Substitutions in a nanobody against a DUF4160 domain-containing protein

The target, a DUF4160 domain-containing protein from Bacteroidales: MPTIFEIFGLRFFFYSDEHRPIHVHVVKGDDDAKIQIEDEVKLVYNHGLKAKDLKRALELAGMYKEDIINVWNEYH

The starting nanobody, numbered sequentially along its chain: QVQLQESGGGLVQAGGSLRLSCAASGGSFILAIMGWFRQAPGKEREFVAASNGLDGSTYYADSVRGRFTISRDNAKNTVYLEMNSLKPEDTAVYYCAATYNADGGVDRPEKYEFWGQGTQVTVSS

Predicted starting complex, target first:
């Protein structure tokens, strides 16, 4: 499970057996979300992240989209 | 594939200064934690300094704090180690390393996934 980065208590990572479209998982505590980043940044699901944390996660995914894709390509 | 190339090592007198560079390619430089480690003959590889590019945090071993400075040039995908007030005990091969996840252990070499070949620093008395 390669972690991409962690900031503001949000940990962004991939599962090692994931497939396209490219997406990233975000965890804070017991809460998590899945964000698709191929073509467009969009929320796939949210399991408990609070509104501020979810907004921040989507903003970070958008801001670092190309970097996340580069890291994904390193592992996949 | 992430590749790291150190440069800037050499022979210097005690009290002198050197600047090491580590050029990175592949992956994402901004998302990586970049670290410097060193290994003297017969010793374990030891932590020197690390930089988290996202939040700007820097970390130093106690033995180098105040003498060494880690810095980055994101435009050149390069991390630097500025070494001042060098001592003979700083003599070692210096390695650049990178990881996307140190899990709170930026000073632990086993957390780093990618390594350069090293550059020799020799400090004469």
């Amino acid at each position: 499970m390669p972690t991409i980065f962690e900031i503001f208590g949000l940990r962004f990572f991939f599962y090692s057996d994931e497939h396209r479209p490219i997406h990233v998982h975000v965890v804070k505590g017991d809460d998590d979300a899945k964000i698709q980043i191929e073509d467009e940044v969009k929320l796939v699901y949210n399991h408990g992240l609070k509104a501020k944390d979810l907004k921040r996660a989507l903003e970070l995914a958008g801001m670092y989209k190309e970097d996340i894709i580069n890291v994904w390509n390193e592992y996949h | 594939q992430v590749q790291l190339q150190e440069s800037g090592g050499g022979l210097v007198q005690a009290g002198g200064s050197l600047r090491l560079s580590c050029a990175a390619s592949g992956g994402s430089f901004i998302l990586a934690i970049m670290g410097w480690f060193r290994q003297a003959p017969g010793k374990e590889r030891e932590f020197v300094a690390a930089s988290n590019g996202l939040d700007g945090s820097t970390y130093y071993a106690d033995s180098v704090r105040g003498r060494f400075t880690i810095s980055r040039d994101n435009a050149k995908n390069t991390v630097y180690l500025e070494m001042n007030s060098l001592k003979p005990e700083d003599t070692a091969v210096y390695y650049c390393a990178a990881t996307y996840n140190a899990d709170g252990g930026v000073d632990r070499p086993e957390k780093y996934e990618f390594w350069g070949q090293g550059t020799q620093v020799t400090v004469s008395s």

Every structure here is a prediction, and every statement about binding is inferred from those structures, with nothing measured.

1. Problem: In the nanobody's CDR1 loop, G27 lies just within reach of the target's helical residues N70 and E74. What does G27R do? Solution: The substitution is predicted to be harmful, and the starting design remains the baseline. The mutant has no reliable modelled pose, so its contacts cannot be read. Arginine might seem a natural partner for E74, but the loop may depend on glycine's small size or flexibility.

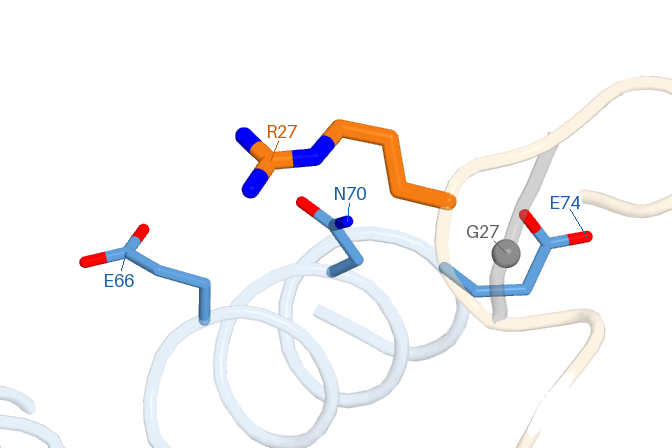
G27R laid onto the baseline pose near target E66, N70 and E74, with the old side chain gray, the new one orange and target residues blue. In every panel, a dashed line is a polar contact in that particular model; only those that persist from model to model count as bonds in the text.

2. Problem: L31, also in CDR1, rests against the target's strand residue F5 and helical residues Y64, D67 and I68. How does L31F fare? Solution: It is predicted to be helpful and becomes the baseline. F31 keeps those partners and adds I4 and V71, probably because the ring fills this largely hydrophobic space between strand and helix more completely. The pose also shifts. Nanobody Q1 and V2 lose their backbone hydrogen bonds to target E74, while nanobody S28 gives up its bond to D67, settles against V71 and Y75, and bonds to Y75 through its backbone.

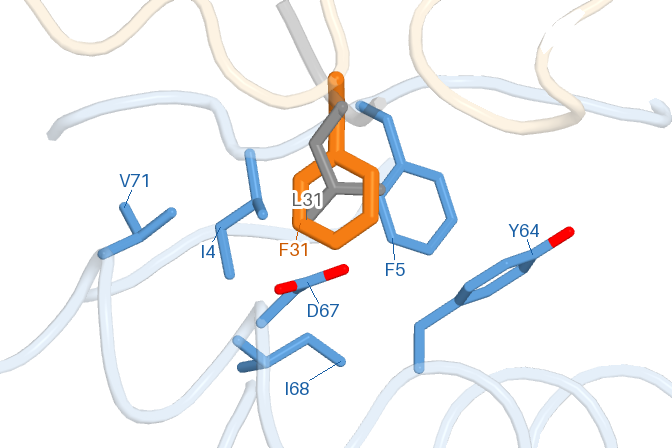
L31F among target I4, F5, Y64, D67, I68 and V71.

3. Problem: F31 now touches target I4, F5, Y64, D67, I68 and V71. In CDR2, L54 contacts target F5, I7 and Y64, with a backbone hydrogen bond to Y64. What follows from F31Y together with L54V? Solution: The pair is predicted to be very harmful and is dropped. No trustworthy pose emerges. Tyrosine brings a polar group into nonpolar surroundings and valine has less reach than leucine, but this mutant cannot separate their effects.

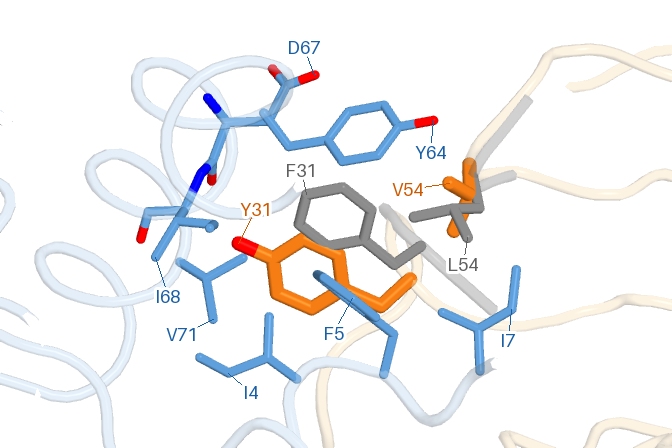
F31Y and L54V laid onto the baseline pose beside target I4, F5, I7, Y64, D67, I68 and V71.

4. Problem: In the baseline's CDR3, Y100 touches target T3 and A102 touches target I7, and both form backbone-to-backbone hydrogen bonds with target E6. What is the effect of Y100L with A102Q? Solution: Together they are predicted to be helpful, and both are carried forward. The backbone bonds survive, L100 still meets T3, and Q102 lies against E6 as well as I7, although nanobody L54 loses touch with I7. Glutamine may cover more of the strand, or leucine may fit more easily than tyrosine. Neither can be credited alone.

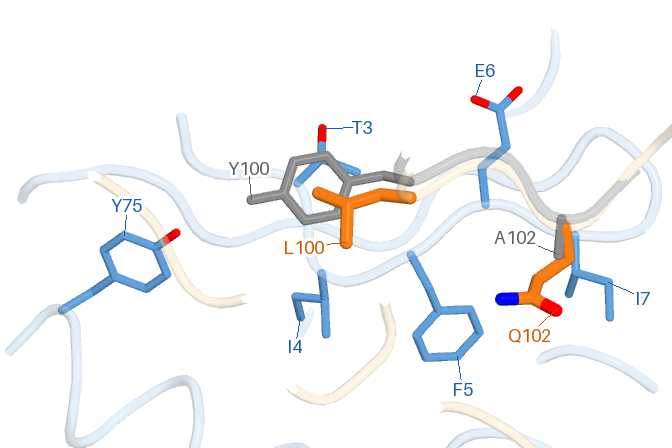
Y100L and A102Q with target T3, I4, F5, E6, I7 and Y75.

5. Problem: Nanobody G27 now only grazes target E74 and Y75. How does G27S compare with the baseline? Solution: This mutant is set aside, as serine is predicted to be harmful. S27 gains a hydrogen bond to Y75, but nanobody S28 loses its packing against V71 and Y75, and nanobody I30 loses V71. The new bond seems to come at the cost of CDR1's close fit against the helix.

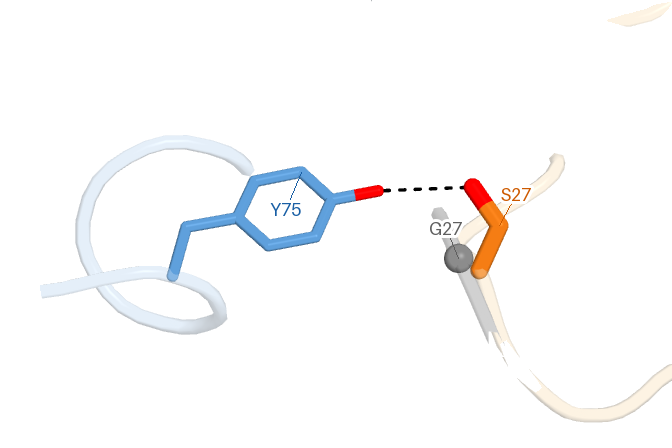
G27S beside target Y75.

6. Problem: N101, in CDR3, leans on target E6. What happens with N101Y? Solution: The larger side chain is predicted to be harmful, so N101 stays. Y101 rests on the same glutamate and finds no additional partner. The contacts leave the decline unexplained, though a bulky ring may be a poorer neighbor for this charged residue than a small amide is.

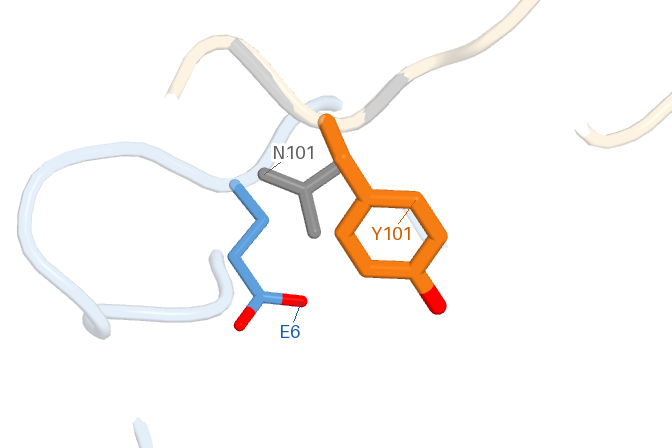
N101Y beside target E6.

7. Problem: Nanobody F31 sits among target I4, F5, Y64, D67, I68 and V71. What does F31Y do on its own? Solution: It is predicted to be severely harmful, and phenylalanine is retained. The mutant cannot be placed on the target with confidence. Since the only difference is a hydroxyl, the site probably lacks either the room or a suitable hydrogen-bond partner for it. This substitution could by itself account for the result of mutant 3.

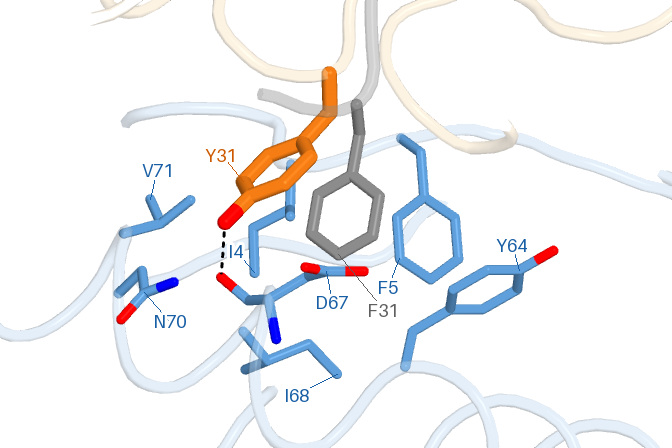
F31Y with target I4, F5, Y64, D67, I68, N70 and V71.

8. Problem: Nanobody S28 lies against target V71 and Y75, hydrogen-bonds to E74, and bonds through its backbone to Y75. Where does S28P lead? Solution: Proline is predicted to be harmful, leaving the baseline unchanged. P28 touches I4 and V71 but makes neither hydrogen bond. It lacks both a hydroxyl and a backbone NH, and its nonpolar contact apparently cannot replace serine's polar hold on the helix.

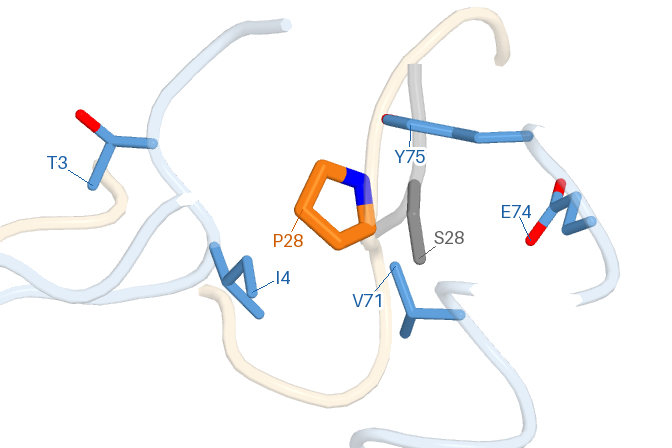
S28P with target T3, I4, V71, E74 and Y75.

9. Problem: In CDR2, L54 rests on the target's aromatic F5 and Y64. How does L54M turn out? Solution: Predicted to be helpful, it joins the baseline. M54 has the same two partners, so the contacts alone do not show why. A plausible reason is that methionine's flexible, unbranched chain and polarizable sulfur fit against the rings better than leucine's forked end.

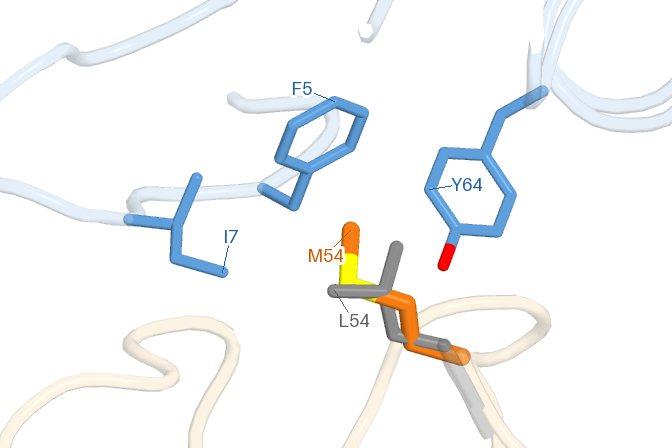
L54M with target F5, I7 and Y64.

10. Problem: Nanobody S28 engages target V71, E74 and Y75. In CDR3, D103 touches target I7 and hydrogen-bonds to the backbone of loop residues F8 and G9. What comes of S28Y plus D103E? Solution: The combination is predicted to be strongly harmful and is not kept. Y28 spreads over P2, T3, I4, F14, V71 and Y75 but loses serine's hydrogen bonds, and nanobody I30 parts from N70. E103 touches I7 and F8 and bonds to F8 but no longer to G9. Wider contact apparently fails to repay the lost bonds, though this mutant alone cannot divide the blame.

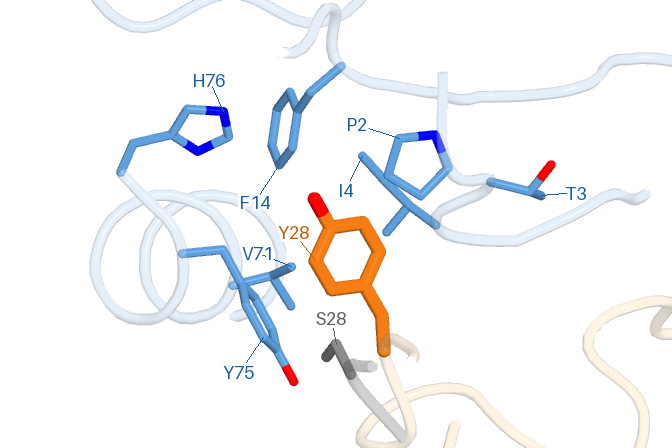
S28Y with target P2, T3, I4, F14, V71, Y75 and H76.

11. Problem: Nanobody M54 contacts target F5 and Y64. What is the result of M54F? Solution: Methionine stays, because phenylalanine is predicted to be harmful. F54 keeps both partners and also reaches I7, so no lost contact explains the outcome. A rigid ring may adapt to this surface less well than a pliable chain.

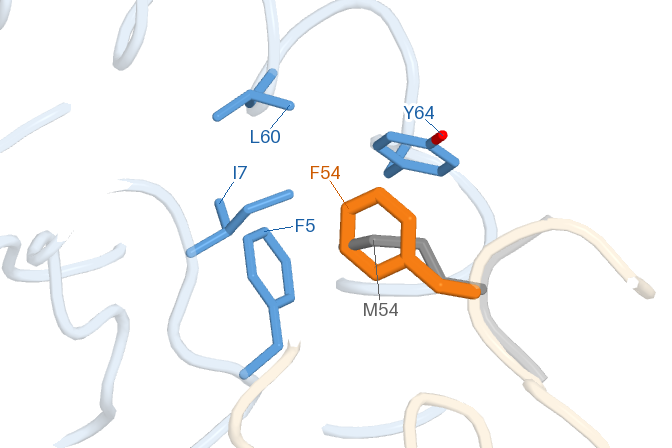
M54F with target F5, I7, L60 and Y64.

12. Problem: L100, in CDR3, touches target T3 and pairs its backbone with that of E6. How does the isomeric substitution L100I fare? Solution: It is predicted to be highly harmful and is discarded. No dependable pose is found. Isoleucine branches right next to the backbone, unlike leucine or the earlier tyrosine, and may crowd the pairing of CDR3 with the target strand.

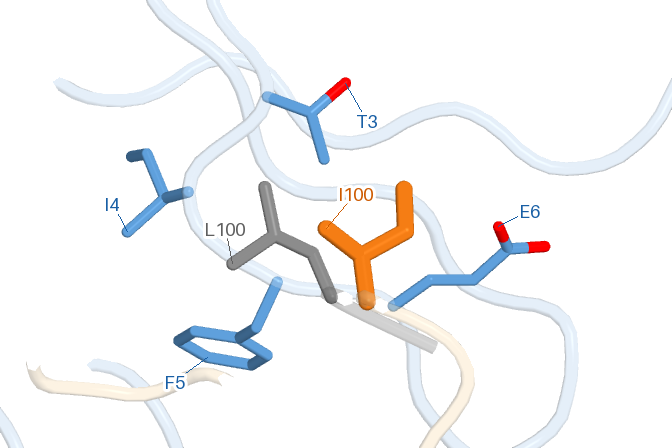
L100I laid onto the baseline pose beside target T3, I4, F5 and E6.

13. Problem: Nanobody M54 lies on target F5 and Y64, and nanobody N101 on target E6. What do M54I and N101S do together? Solution: They are predicted to be very harmful, and neither is adopted. I54 keeps both aromatic partners, but S101 hardly reaches E6, and nanobody D103 now sits close to that like-charged residue. Repulsion between the acids may contribute, as may a poorer fit of the branched isoleucine. The two substitutions cannot be judged separately.

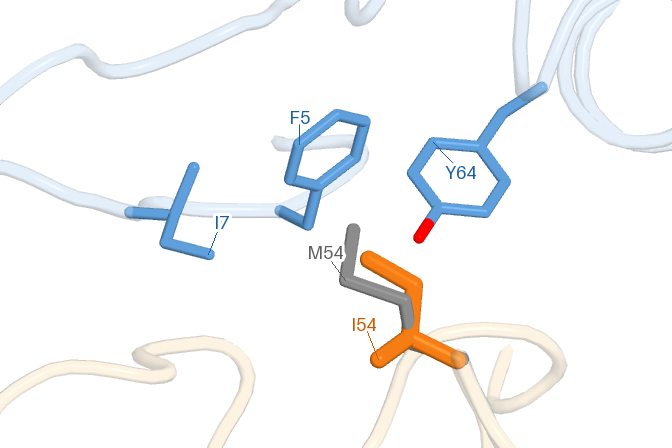
M54I with target F5, I7 and Y64.

14. Problem: Nanobody G27 skims target E74 and Y75, while nanobody Q102 lies on target E6 and I7 and shares a backbone hydrogen bond with E6. What is expected of G27A with Q102E? Solution: This pair is predicted to be severely harmful, and the baseline stands. The modelled pose is too uncertain to interpret. E102 would put a negative charge beside E6, and alanine could restrict CDR1, so either or both may be responsible.

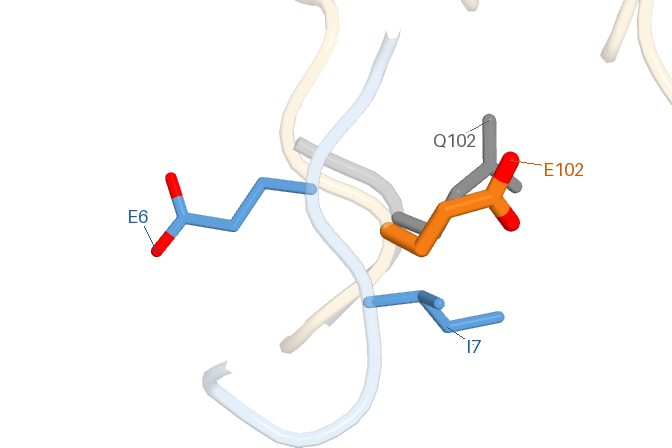
Q102E laid onto the baseline pose beside target E6 and I7.

15. Problem: Nanobody F31 spans target I4, F5, Y64, D67, I68 and V71, and nanobody N101 touches target E6. How does F31P combined with N101E perform? Solution: The mutant is dropped, its substitutions together predicted to be strongly harmful. It yields no credible pose. Proline would remove the ring and constrain the loop, while glutamate would set one acid against another. Their individual shares are unknown.

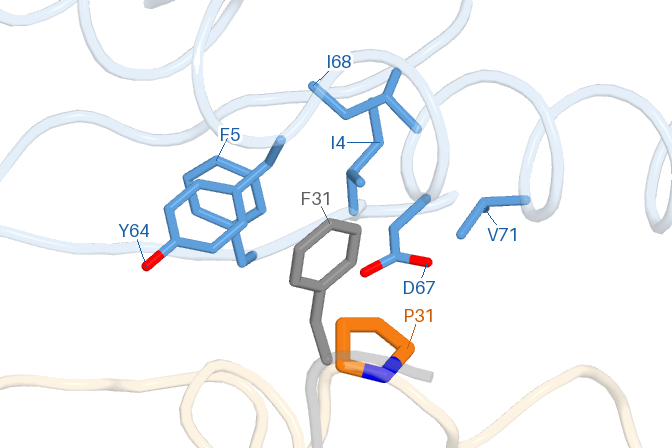
F31P laid onto the baseline pose among target I4, F5, Y64, D67, I68 and V71.

16. Problem: The baseline has changed since mutant 1, and nanobody G27 now sits at the fringe of target E74 and Y75. What does G27R do in this setting? Solution: Again it is predicted to be harmful, and glycine remains. R27 hydrogen-bonds to Y75 and the backbone of T3, but nanobody S28 loses its contact with V71 and its bonds to E74 and Y75. As with serine, a side chain here appears to gain its own contacts at its neighbor's expense.

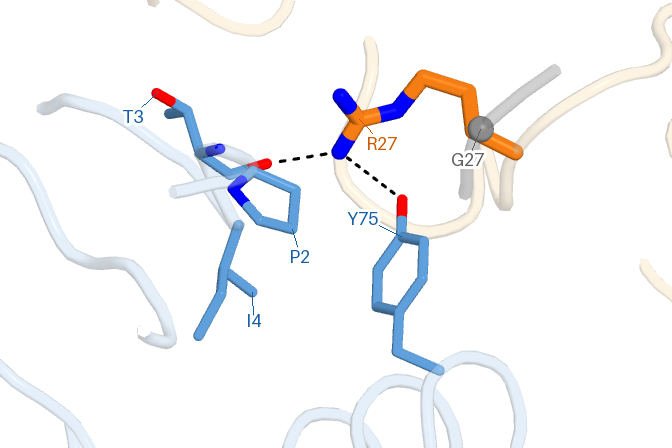
G27R with target P2, T3, I4 and Y75.

17. Problem: Nanobody D103 touches target I7 and hydrogen-bonds to the backbone of F8 and G9. What is the effect of D103E alone? Solution: The longer acid is predicted to be harmful and is not carried forward. E103 adds packing against F8 and keeps the bond to it, but loses the bond to G9. Aspartate's length probably positions the carboxylate to meet both backbone groups. The decline is smaller than in mutant 10, suggesting that S28Y added to the damage there.

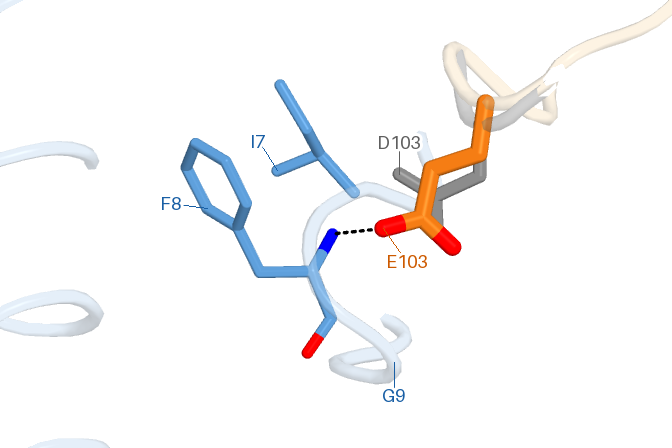
D103E with target I7, F8 and G9.

18. Problem: Nanobody F31 is surrounded by target I4, F5, Y64, D67, I68 and V71, and nanobody Q102 lies along target E6 and I7, backbone-bonded to E6. What follows from F31W with Q102I? Solution: The pair is predicted to be highly harmful and is rejected. No pose can be assigned with confidence. Tryptophan may be too large for its site, and isoleucine's branching may disturb the backbone pairing, but neither substitution is tested alone.

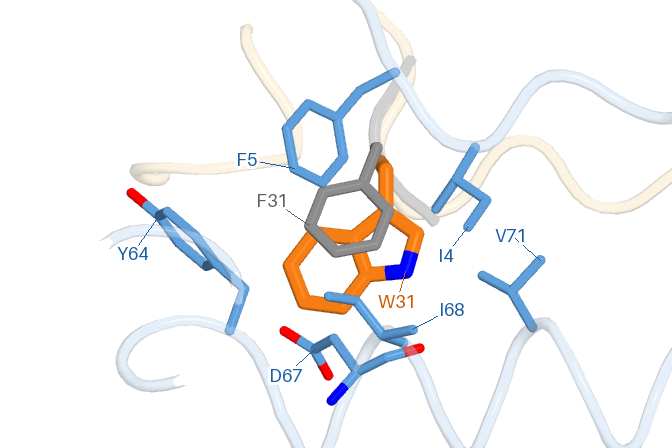
F31W laid onto the baseline pose among target I4, F5, Y64, D67, I68 and V71.

The best design overall is mutant 9, which carries L31F, L54M, Y100L and A102Q. It has a confidently modelled interface and is predicted to bind far better than the starting nanobody.

Its sequence: QVQLQESGGGLVQAGGSLRLSCAASGGSFIFAIMGWFRQAPGKEREFVAASNGMDGSTYYADSVRGRFTISRDNAKNTVYLEMNSLKPEDTAVYYCAATLNQDGGVDRPEKYEFWGQGTQVTVSS

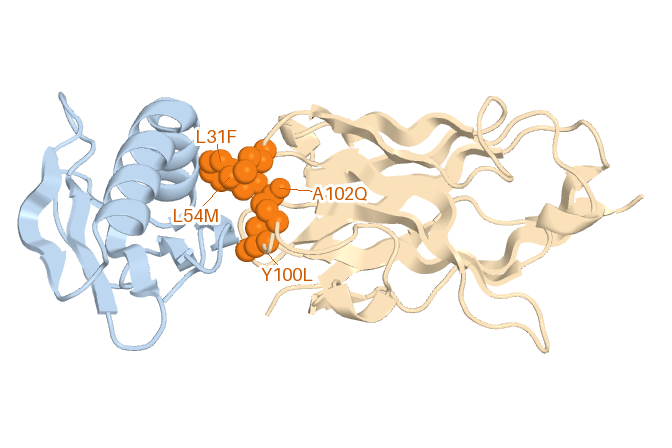
The final complex, with the target pale blue, the nanobody pale orange and the side chains that differ from the start as orange spheres.

Against this target, the predictions favor a binder that covers the hydrophobic surface between strand and helix while hydrogen-bonding on either side of it. At the center, nanobody position 31 does best with phenylalanine, which reaches target I4, F5, Y64, D67, I68 and V71. Beside it, I30 rests on target D67, N70 and V71. Position 54 favors flexible methionine over leucine or phenylalanine against target F5 and Y64.

On the helix side, the predictions favor small, polar serine at nanobody position 28, bonding to target E74 and Y75, with glycine before it at 27. On the strand side, they favor L100 and Q102, introduced as a pair, whose backbones bond to target E6. Between them they favor the small, neutral N101, and at 103 a short aspartate that reaches the backbone of target F8 and G9.

The predictions argue against a hydroxyl on the ring at 31, serine or arginine at 27, proline at 28, isoleucine at 100, tyrosine at 101 and a longer acid at 103. New acids near target E6, a bulky ring at 28, tryptophan or proline at 31, and valine or isoleucine at 54 are also suspect, though they appear only in double mutants. Added contacts are a poor guide here, especially when they displace the hydrogen bonds that S28 and D103 already make.